Mutational analysis of a minibinder designed against 4-hydroxybenzoyl-CoA thioesterase

The target was 4-hydroxybenzoyl-CoA thioesterase from Pseudomonadota, with the sequence: MHVQWVGRVKKLAEVSVSAEVAFHDVDSLGIVWHGHYYKYFELARTALYRSRGFDIQDMHDMGYIFPVIESQCRYVQPLKYGQTFTVSARFKAWDRYIHVAYTITDVKTKQRCAYGYTKQAACLPDATMLLEIPESVIHALQS

The starting design was a 64-residue minibinder, with the sequence: EVINTLKLLGIKYDPEENTITFTYRFTYESPFEIIEIEIDITFELDEDGLPDLAEMIITYRRLR

Predicted complex (target, then binder):
């Protein structure tokens, strides 16, 4: 076997969204409650999916639901009220799960504030979880 | 370092209520404490049998 370009070009789709910490996102110390970081991840994931022409309506039309089966967020520096940040999202894999990785970066300092991932499985409406992401879904994500 | 993790524990369909419930374990870990929360997210299903995102109910309880 000669070197086959798995490099049909390893172009990882990646999207970034900018946002500002809202007043209702912070606790009494002015620090973002850690659960809101998943909301920030979701903003970027939605944009990533839309960049591939794949939003909630497309999932619905294909007849699948995509529950998050696992996610993790690691905090480096807390976000504070009024802070402006970017959230980037990129696909890592879509064989068994749609695996998306995230990085949250302070716009002003350029420092990483948090990073993490989500994994979504494909499920049928009767709650049956599929072992692999269906080819129709993978085809849509590859556009 | 502070880490939180969300893991899906199960999915249940209720034919009487026509709802689907996702049960998660949320774990918050810091140098000073570990907090573990069980979260149920319940959706009513629409006429196509898919979750209606506008009709979401969330309940939770602290495990430790």
């Amino acid at each position: 076997m000669h070197v086959q370009w798995v490099g049909r070009v390893k172009k990882l789709a990646e999207v970034s969204v900018s946002a500002e910490v809202a007043f209702h996102d912070v606790d009494s110390l002015g620090i973002v409650w850690h659960g809101h970081y998943y909301k920030y991840f979701e903003l970027a994931r939605t944009a990533l999916y839309r960049s591939r022409g794949f939003d909630i309506q497309d999932m619905h039309d294909m007849g699948y639901i995509f529950p998050v089966i696992e996610s993790q967020c690691r905090y480096v520096q807390p976000l504070k009220y009024g802070q402006t940040f970017t959230v980037s999202a990129r696909f890592k894999a879509w064989d068994r799960y749609i695996h998306v990785a995230y990085t949250i970066t302070d716009v002003k300092t350029k420092q990483r504030c948090a990073y993490g991932y989500t994994k979504q499985a494909a499920c049928l409406p009767d709650a049956t979880m599929l072992l692999e992401i269906p080819e129709s879904v993978i085809h849509a994500l590859q556009s | 370092e502070v880490i939180n993790t969300l893991k899906l524990l199960g999915i249940k369909y209720d034919p009487e209520e026509n709802t689907i419930t996702f049960t998660y374990r949320f774990t918050y870990e810091s140098p000073f404490e570990i907090i573990e929360i069980e979260i149920d997210i319940t959706f009513e299903l629409d006429e196509d049998g898919l979750p209606d995102l506008a009709e979401m109910i969330i309940t939770y309880r602290r495990l430790r």

All structures and all effects on binding were computational predictions rather than measurements.

P51L, in a binder loop, was predicted to be neutral relative to the starting design. Leucine is larger than proline and restricts the backbone less, but neither version could be placed reliably on the target, so there were no contacts to compare. The starting design remained the incumbent, the design on which the next mutant was built and against which it was judged.

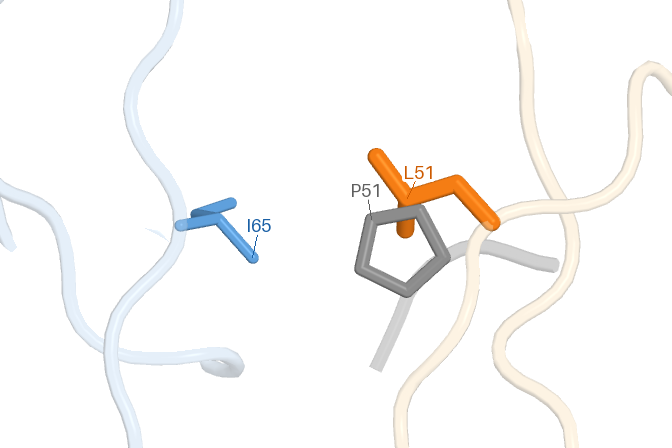
P51L and target residue I65, with the old side chain in gray, the new one in orange and the target residue in blue. The close-ups each come from a single predicted structure, whose polar contacts are dashed; some don't hold up in repeat predictions, and the text doesn't count them.

F22V, in the binder's second strand, was predicted to weaken binding and was discarded. It exchanged an aromatic ring for a small, branched side chain. The binding mode was uncertain both before and after, so the loss could not be traced to a particular contact.

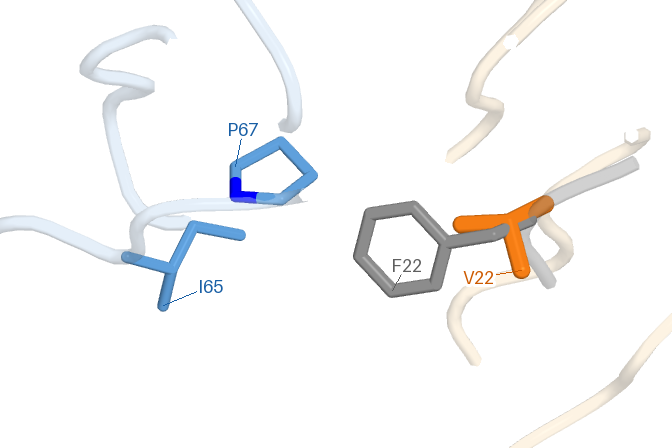
F22V with target residues I65 and P67.

In the first strand, L6F was predicted to leave binding unchanged. Enlarging this hydrophobic side chain to an aromatic one did not give the binder a defined position on the target, and leucine was retained.

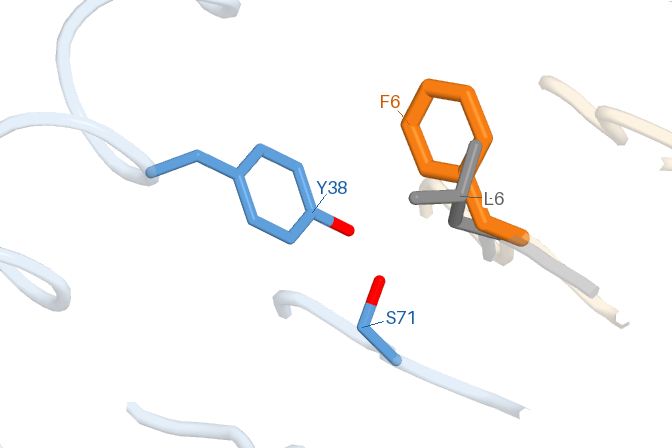
L6F with target residues Y38 and S71.

The double mutant combining I3F in the first strand with F22R in the second was predicted to be neutral. It added a ring at one site and replaced a ring with a long, positively charged side chain at the other. Placement on the target remained unresolved, and the separate effects were unknown. Neither mutation was kept.

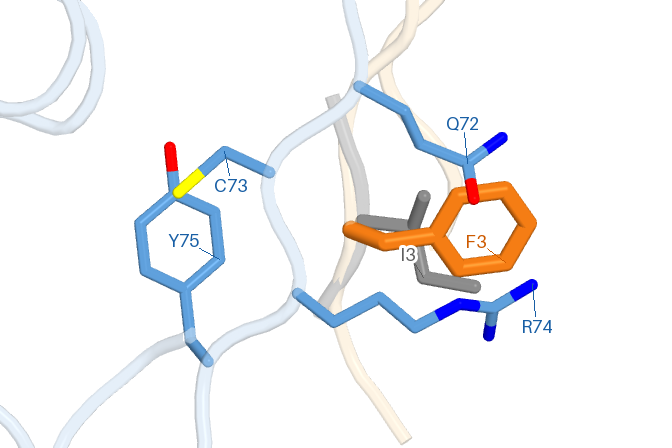
I3F with target residues Q72, C73, R74 and Y75.

For the loop mutation D48L, no appreciable change in binding was predicted. Trading a negative charge for a hydrophobic side chain still yielded no dependable model of the complex, and the starting design stood.

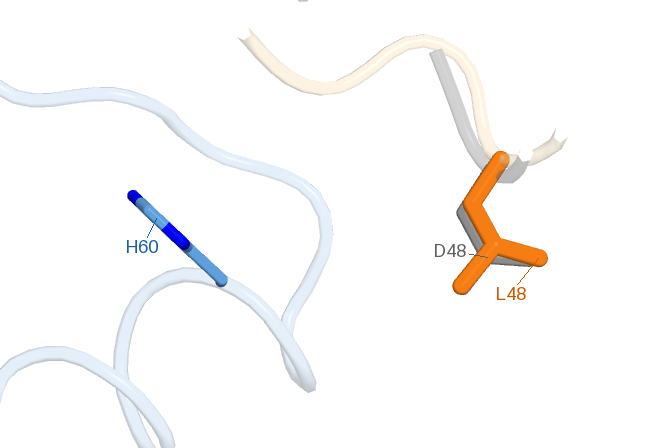
D48L with target residue H60.

N4A and K7F, introduced together in the first strand, were predicted to strengthen binding. The previously unplaced binder now adopted a defined binding mode. Its A4 formed main-chain hydrogen bonding with target C73, was hydrogen-bonded through its backbone to target Y38, and lay against target Y75. Binder F7 rested on target E70. The pairing with C73 suggested that the first strand extended a target sheet, where a small alanine might fit more easily than asparagine and a phenyl ring could cover the aliphatic part of the glutamate. Neither mutation was tested alone, so the credit could not be divided. This mutant became the incumbent.

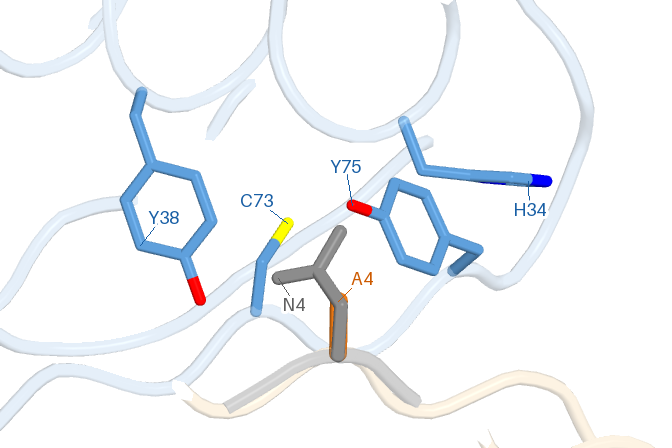
N4A with target residues H34, Y38, C73 and Y75.

I35V, in the third strand, had a neutral predicted effect. Neither isoleucine nor valine made persistent contact with the target, and both are β-branched residues well suited to a strand. The mutation was not carried forward.

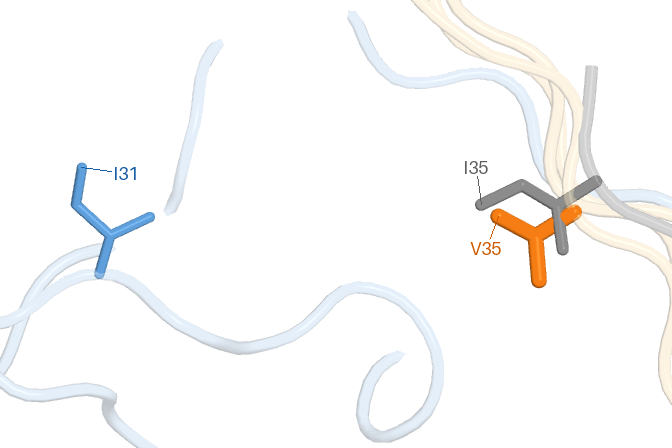
I35V with target residue I31.

The loop mutation L50F was predicted to be beneficial. Leucine had touched only H60, in a target helix, whereas phenylalanine kept that contact and also reached G63, I65 and P125 in the target's loops. The broad ring probably covered this largely nonpolar patch more fully, helped by the absence of a side chain at G63. F50 was incorporated into the incumbent.

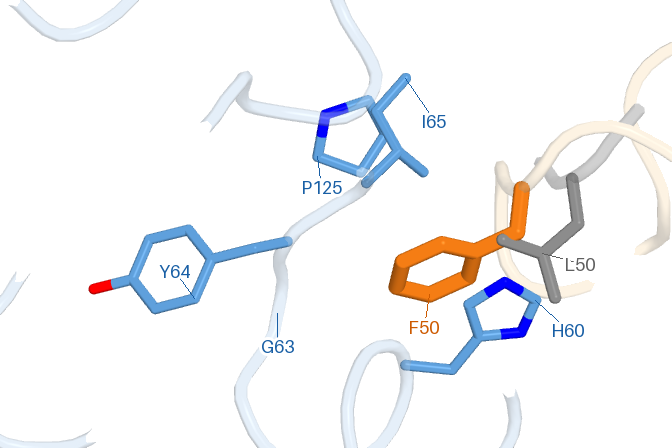
L50F with target residues H60, G63, Y64, I65 and P125.

L6T, in the first strand, was predicted to be neutral. The main-chain pairing with target S71 was preserved, and threonine added a hydrogen bond to the same serine. That bond may have only repaid the cost of removing water from the hydroxyl groups, or of giving up leucine's nonpolar surface. The incumbent was unchanged.

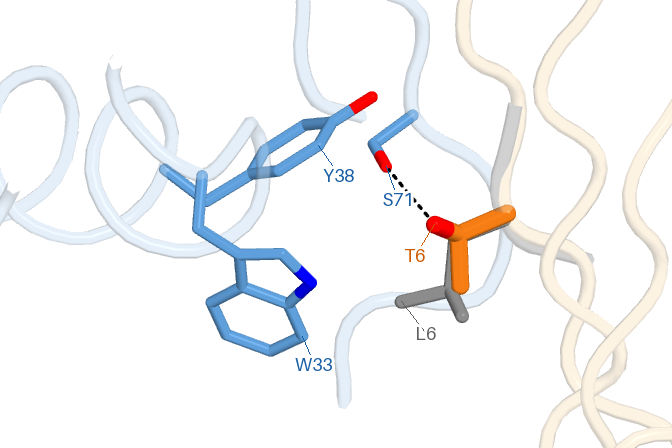
L6T with target residues W33, Y38 and S71.

When L6T was combined with Y28F in the second strand, binding was predicted to strengthen. Binder T6 again kept the backbone pairing and added a hydrogen bond to target S71. Binder Y28 had made no lasting contact, but F28 settled against H34 in a target helix, plausibly because the ring could approach without burying a hydroxyl group. Since L6T alone had been neutral in the same background, the gain pointed to Y28F, although it might have depended on T6 being present. Both mutations were carried forward.

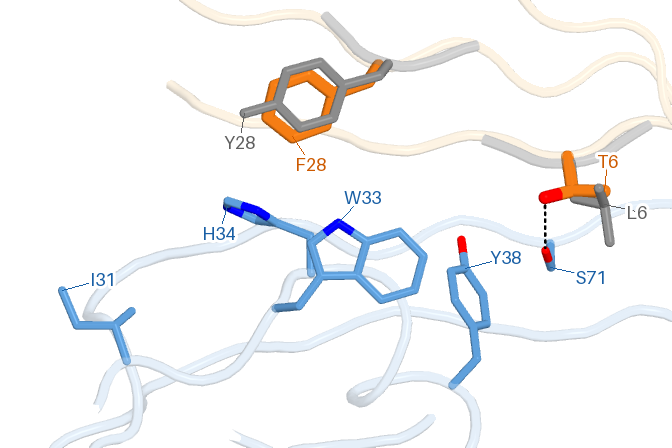
L6T and Y28F with target residues I31, W33, H34, Y38 and S71.

N18G, in the second strand, was predicted to be beneficial and was adopted. Neither residue engaged the target consistently, and elsewhere binder I20 lost its packing against target A127, so the contacts did not explain the gain. Glycine tolerates backbone angles that are difficult for other residues and may have eased the binder's local geometry.

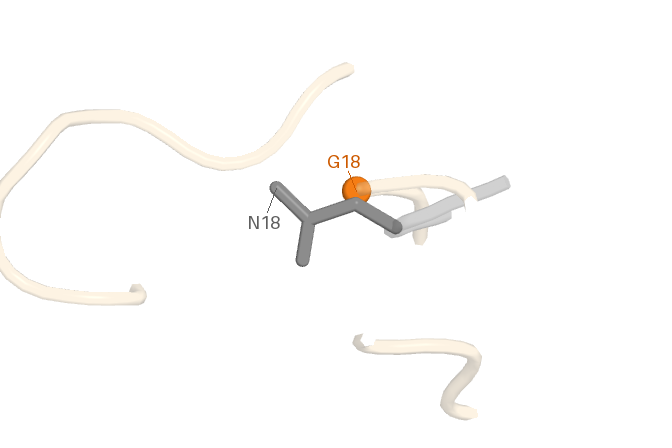
N18G, with no target residue near enough to be shown.

Predicted binding was essentially unaffected by D14N in the first strand. The mutation removed a negative charge while preserving side-chain size, at a position that stayed out of the interface in both forms. Aspartate was retained.

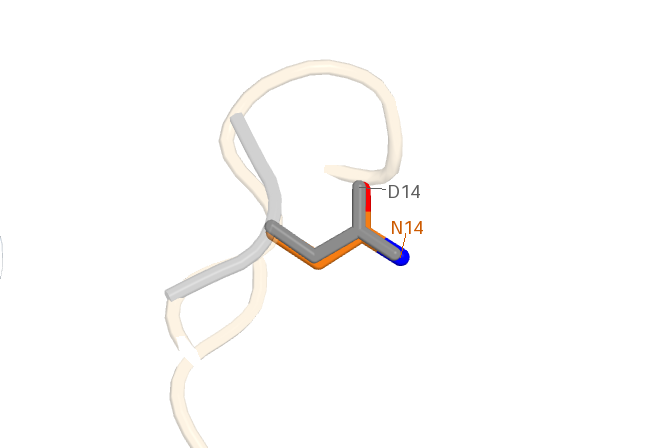
D14N, with no target residue within drawing range.

F43Y, in the third strand, was predicted to be neutral. The ring had no regular partner on the target with or without the added hydroxyl group, and the incumbent kept its phenylalanine.

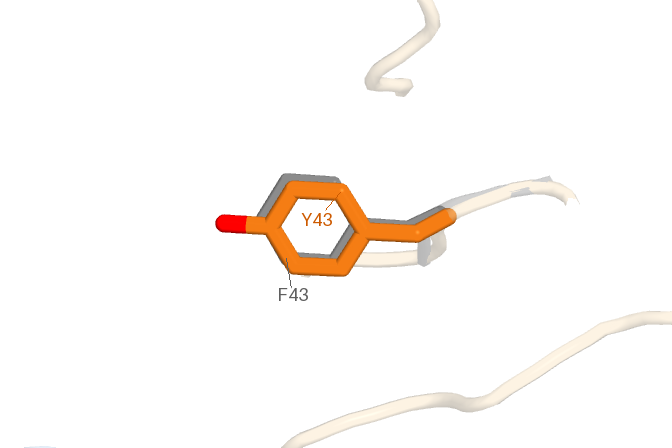
F43Y, with no target residue near enough to be shown.

L8I, in the first strand, was predicted to be strongly deleterious. Both isomers paired with the backbone of target I69 and packed against that residue, and the mutant even gained a contact between binder D48 and target H60. The contacts therefore did not account for so large a loss. One possibility was that isoleucine, which branches closer to the backbone than leucine, fitted poorly where the binder and target strands met. Leucine was kept.

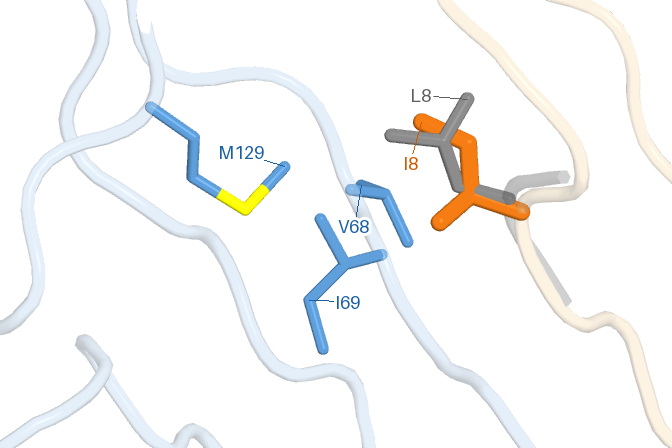
L8I with target residues V68, I69 and M129.

The loop reversion F50L was predicted to weaken binding. Leucine still reached target H60 and P125 but lost the contacts that phenylalanine had made with G63 and I65. This agreed with the earlier exchange in the opposite direction and supported the inference that broad coverage of this patch mattered. F50 stayed in place.

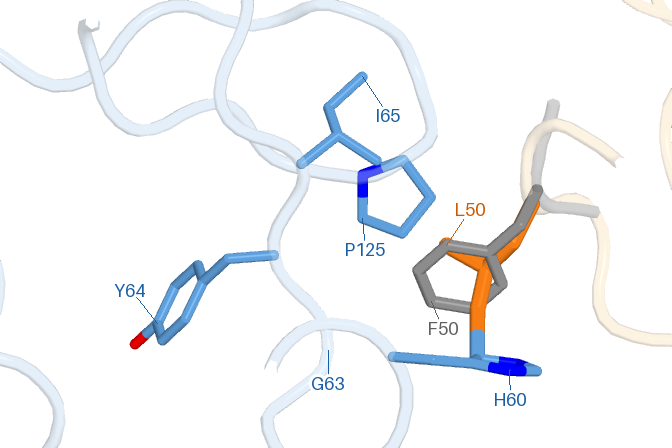
F50L with target residues H60, G63, Y64, I65 and P125.

A neutral effect was predicted for I3V in the first strand. Valine lay against target Q72 and R74 just as isoleucine had, suggesting that the smaller β-branched residue was enough to meet these long polar side chains. The incumbent retained I3.

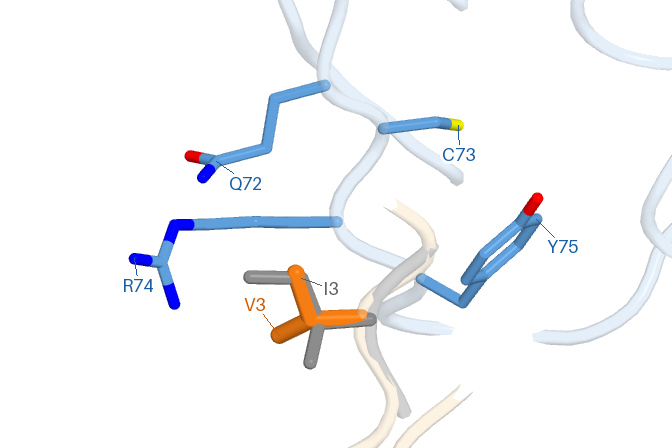
I3V with target residues Q72, C73, R74 and Y75.

I20Y, in the second strand, was predicted to be deleterious. Isoleucine had only grazed target I65, P125 and A127, whereas tyrosine packed against I65 and P125 and formed a hydrogen bond to the P125 backbone. Binder I11 also gained contact with target P67. However, binder F50 lost target H60, G63 and I65 and met target I56 instead. The bulky tyrosine appeared to compete with F50 for the same surface, so that its local gains came at the expense of more valuable packing. The mutation was rejected.

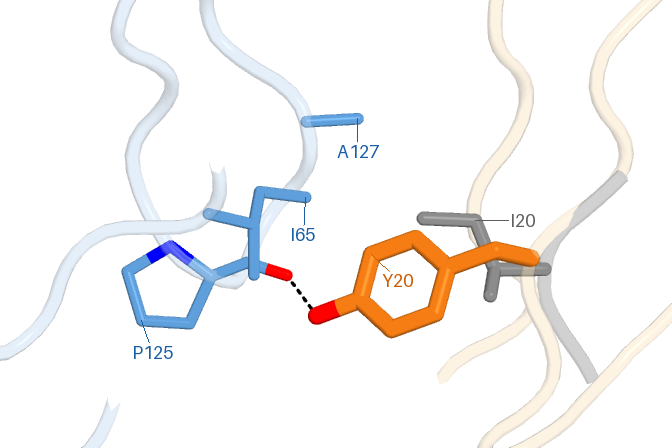
I20Y with target residues I65, P125 and A127.

In the fourth strand, I57E was predicted to strengthen binding and was accepted. No sustained target contact was seen for either residue, leaving the result without a direct explanation. If this position faced solvent, a charged side chain might have suited the binder's fold better than a hydrophobic one.

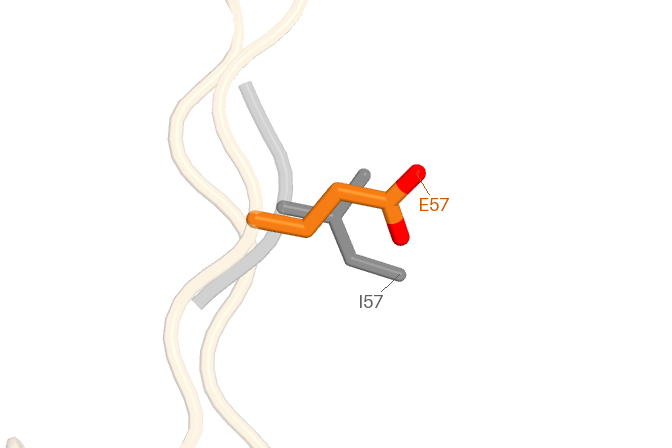
I57E, with no target residue within drawing range.

This last mutant was the best design overall, carrying N4A, L6T, K7F, N18G, Y28F, L50F and I57E. Its interface was modelled with confidence, and its predicted binding was far better than that of the starting design.

Its sequence was: EVIATTFLLGIKYDPEEGTITFTYRFTFESPFEIIEIEIDITFELDEDGFPDLAEMEITYRRLR

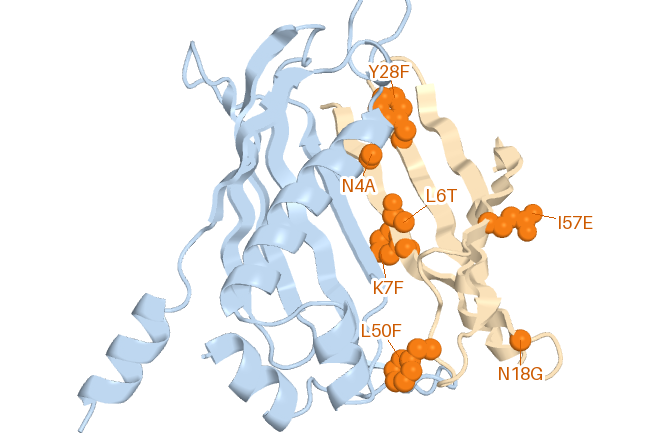
The final complex, with the target in pale blue, the binder in pale orange and the side chains that differ from the starting design as orange spheres.

Taken together, the predictions favored a binder strand paired with the target strand running from I69 to Y75. Binder V2, A4, T6 and L8 made main-chain hydrogen bonds with target Y75, C73, S71 and I69, respectively. A small residue at binder position 4 and an aromatic one at position 7, over target E70, were favored as a pair. Position 3 accepted isoleucine or valine against target Q72 and R74, and position 6 accepted leucine or threonine, whereas position 8 strongly preferred leucine to isoleucine.

Around this strand, the predictions favored mostly aromatic and nonpolar side chains. The best supported was phenylalanine at binder position 50, covering target H60, G63, I65 and P125. Phenylalanine was also preferred to tyrosine at position 28, against target H34, at least alongside T6. In the final model, binder F22 met target P67, binder Y24 lay against target V68 and hydrogen-bonded to its backbone, and binder I11, Y13, P51 and L53 contacted target A127, D126, I65 and I56, respectively. These supporting positions were not varied once a binding mode had emerged. Away from the interface, glycine at position 18 and glutamate at position 57 were favored for reasons that remained uncertain.

The changes to avoid, according to the predictions, were isoleucine at binder position 8, the smaller leucine at position 50, a bulky tyrosine at position 20 that could displace F50, and, on weaker structural evidence, valine at position 22. An added hydrogen bond did not by itself improve predicted binding, and new contacts had to be weighed against the packing they disturbed.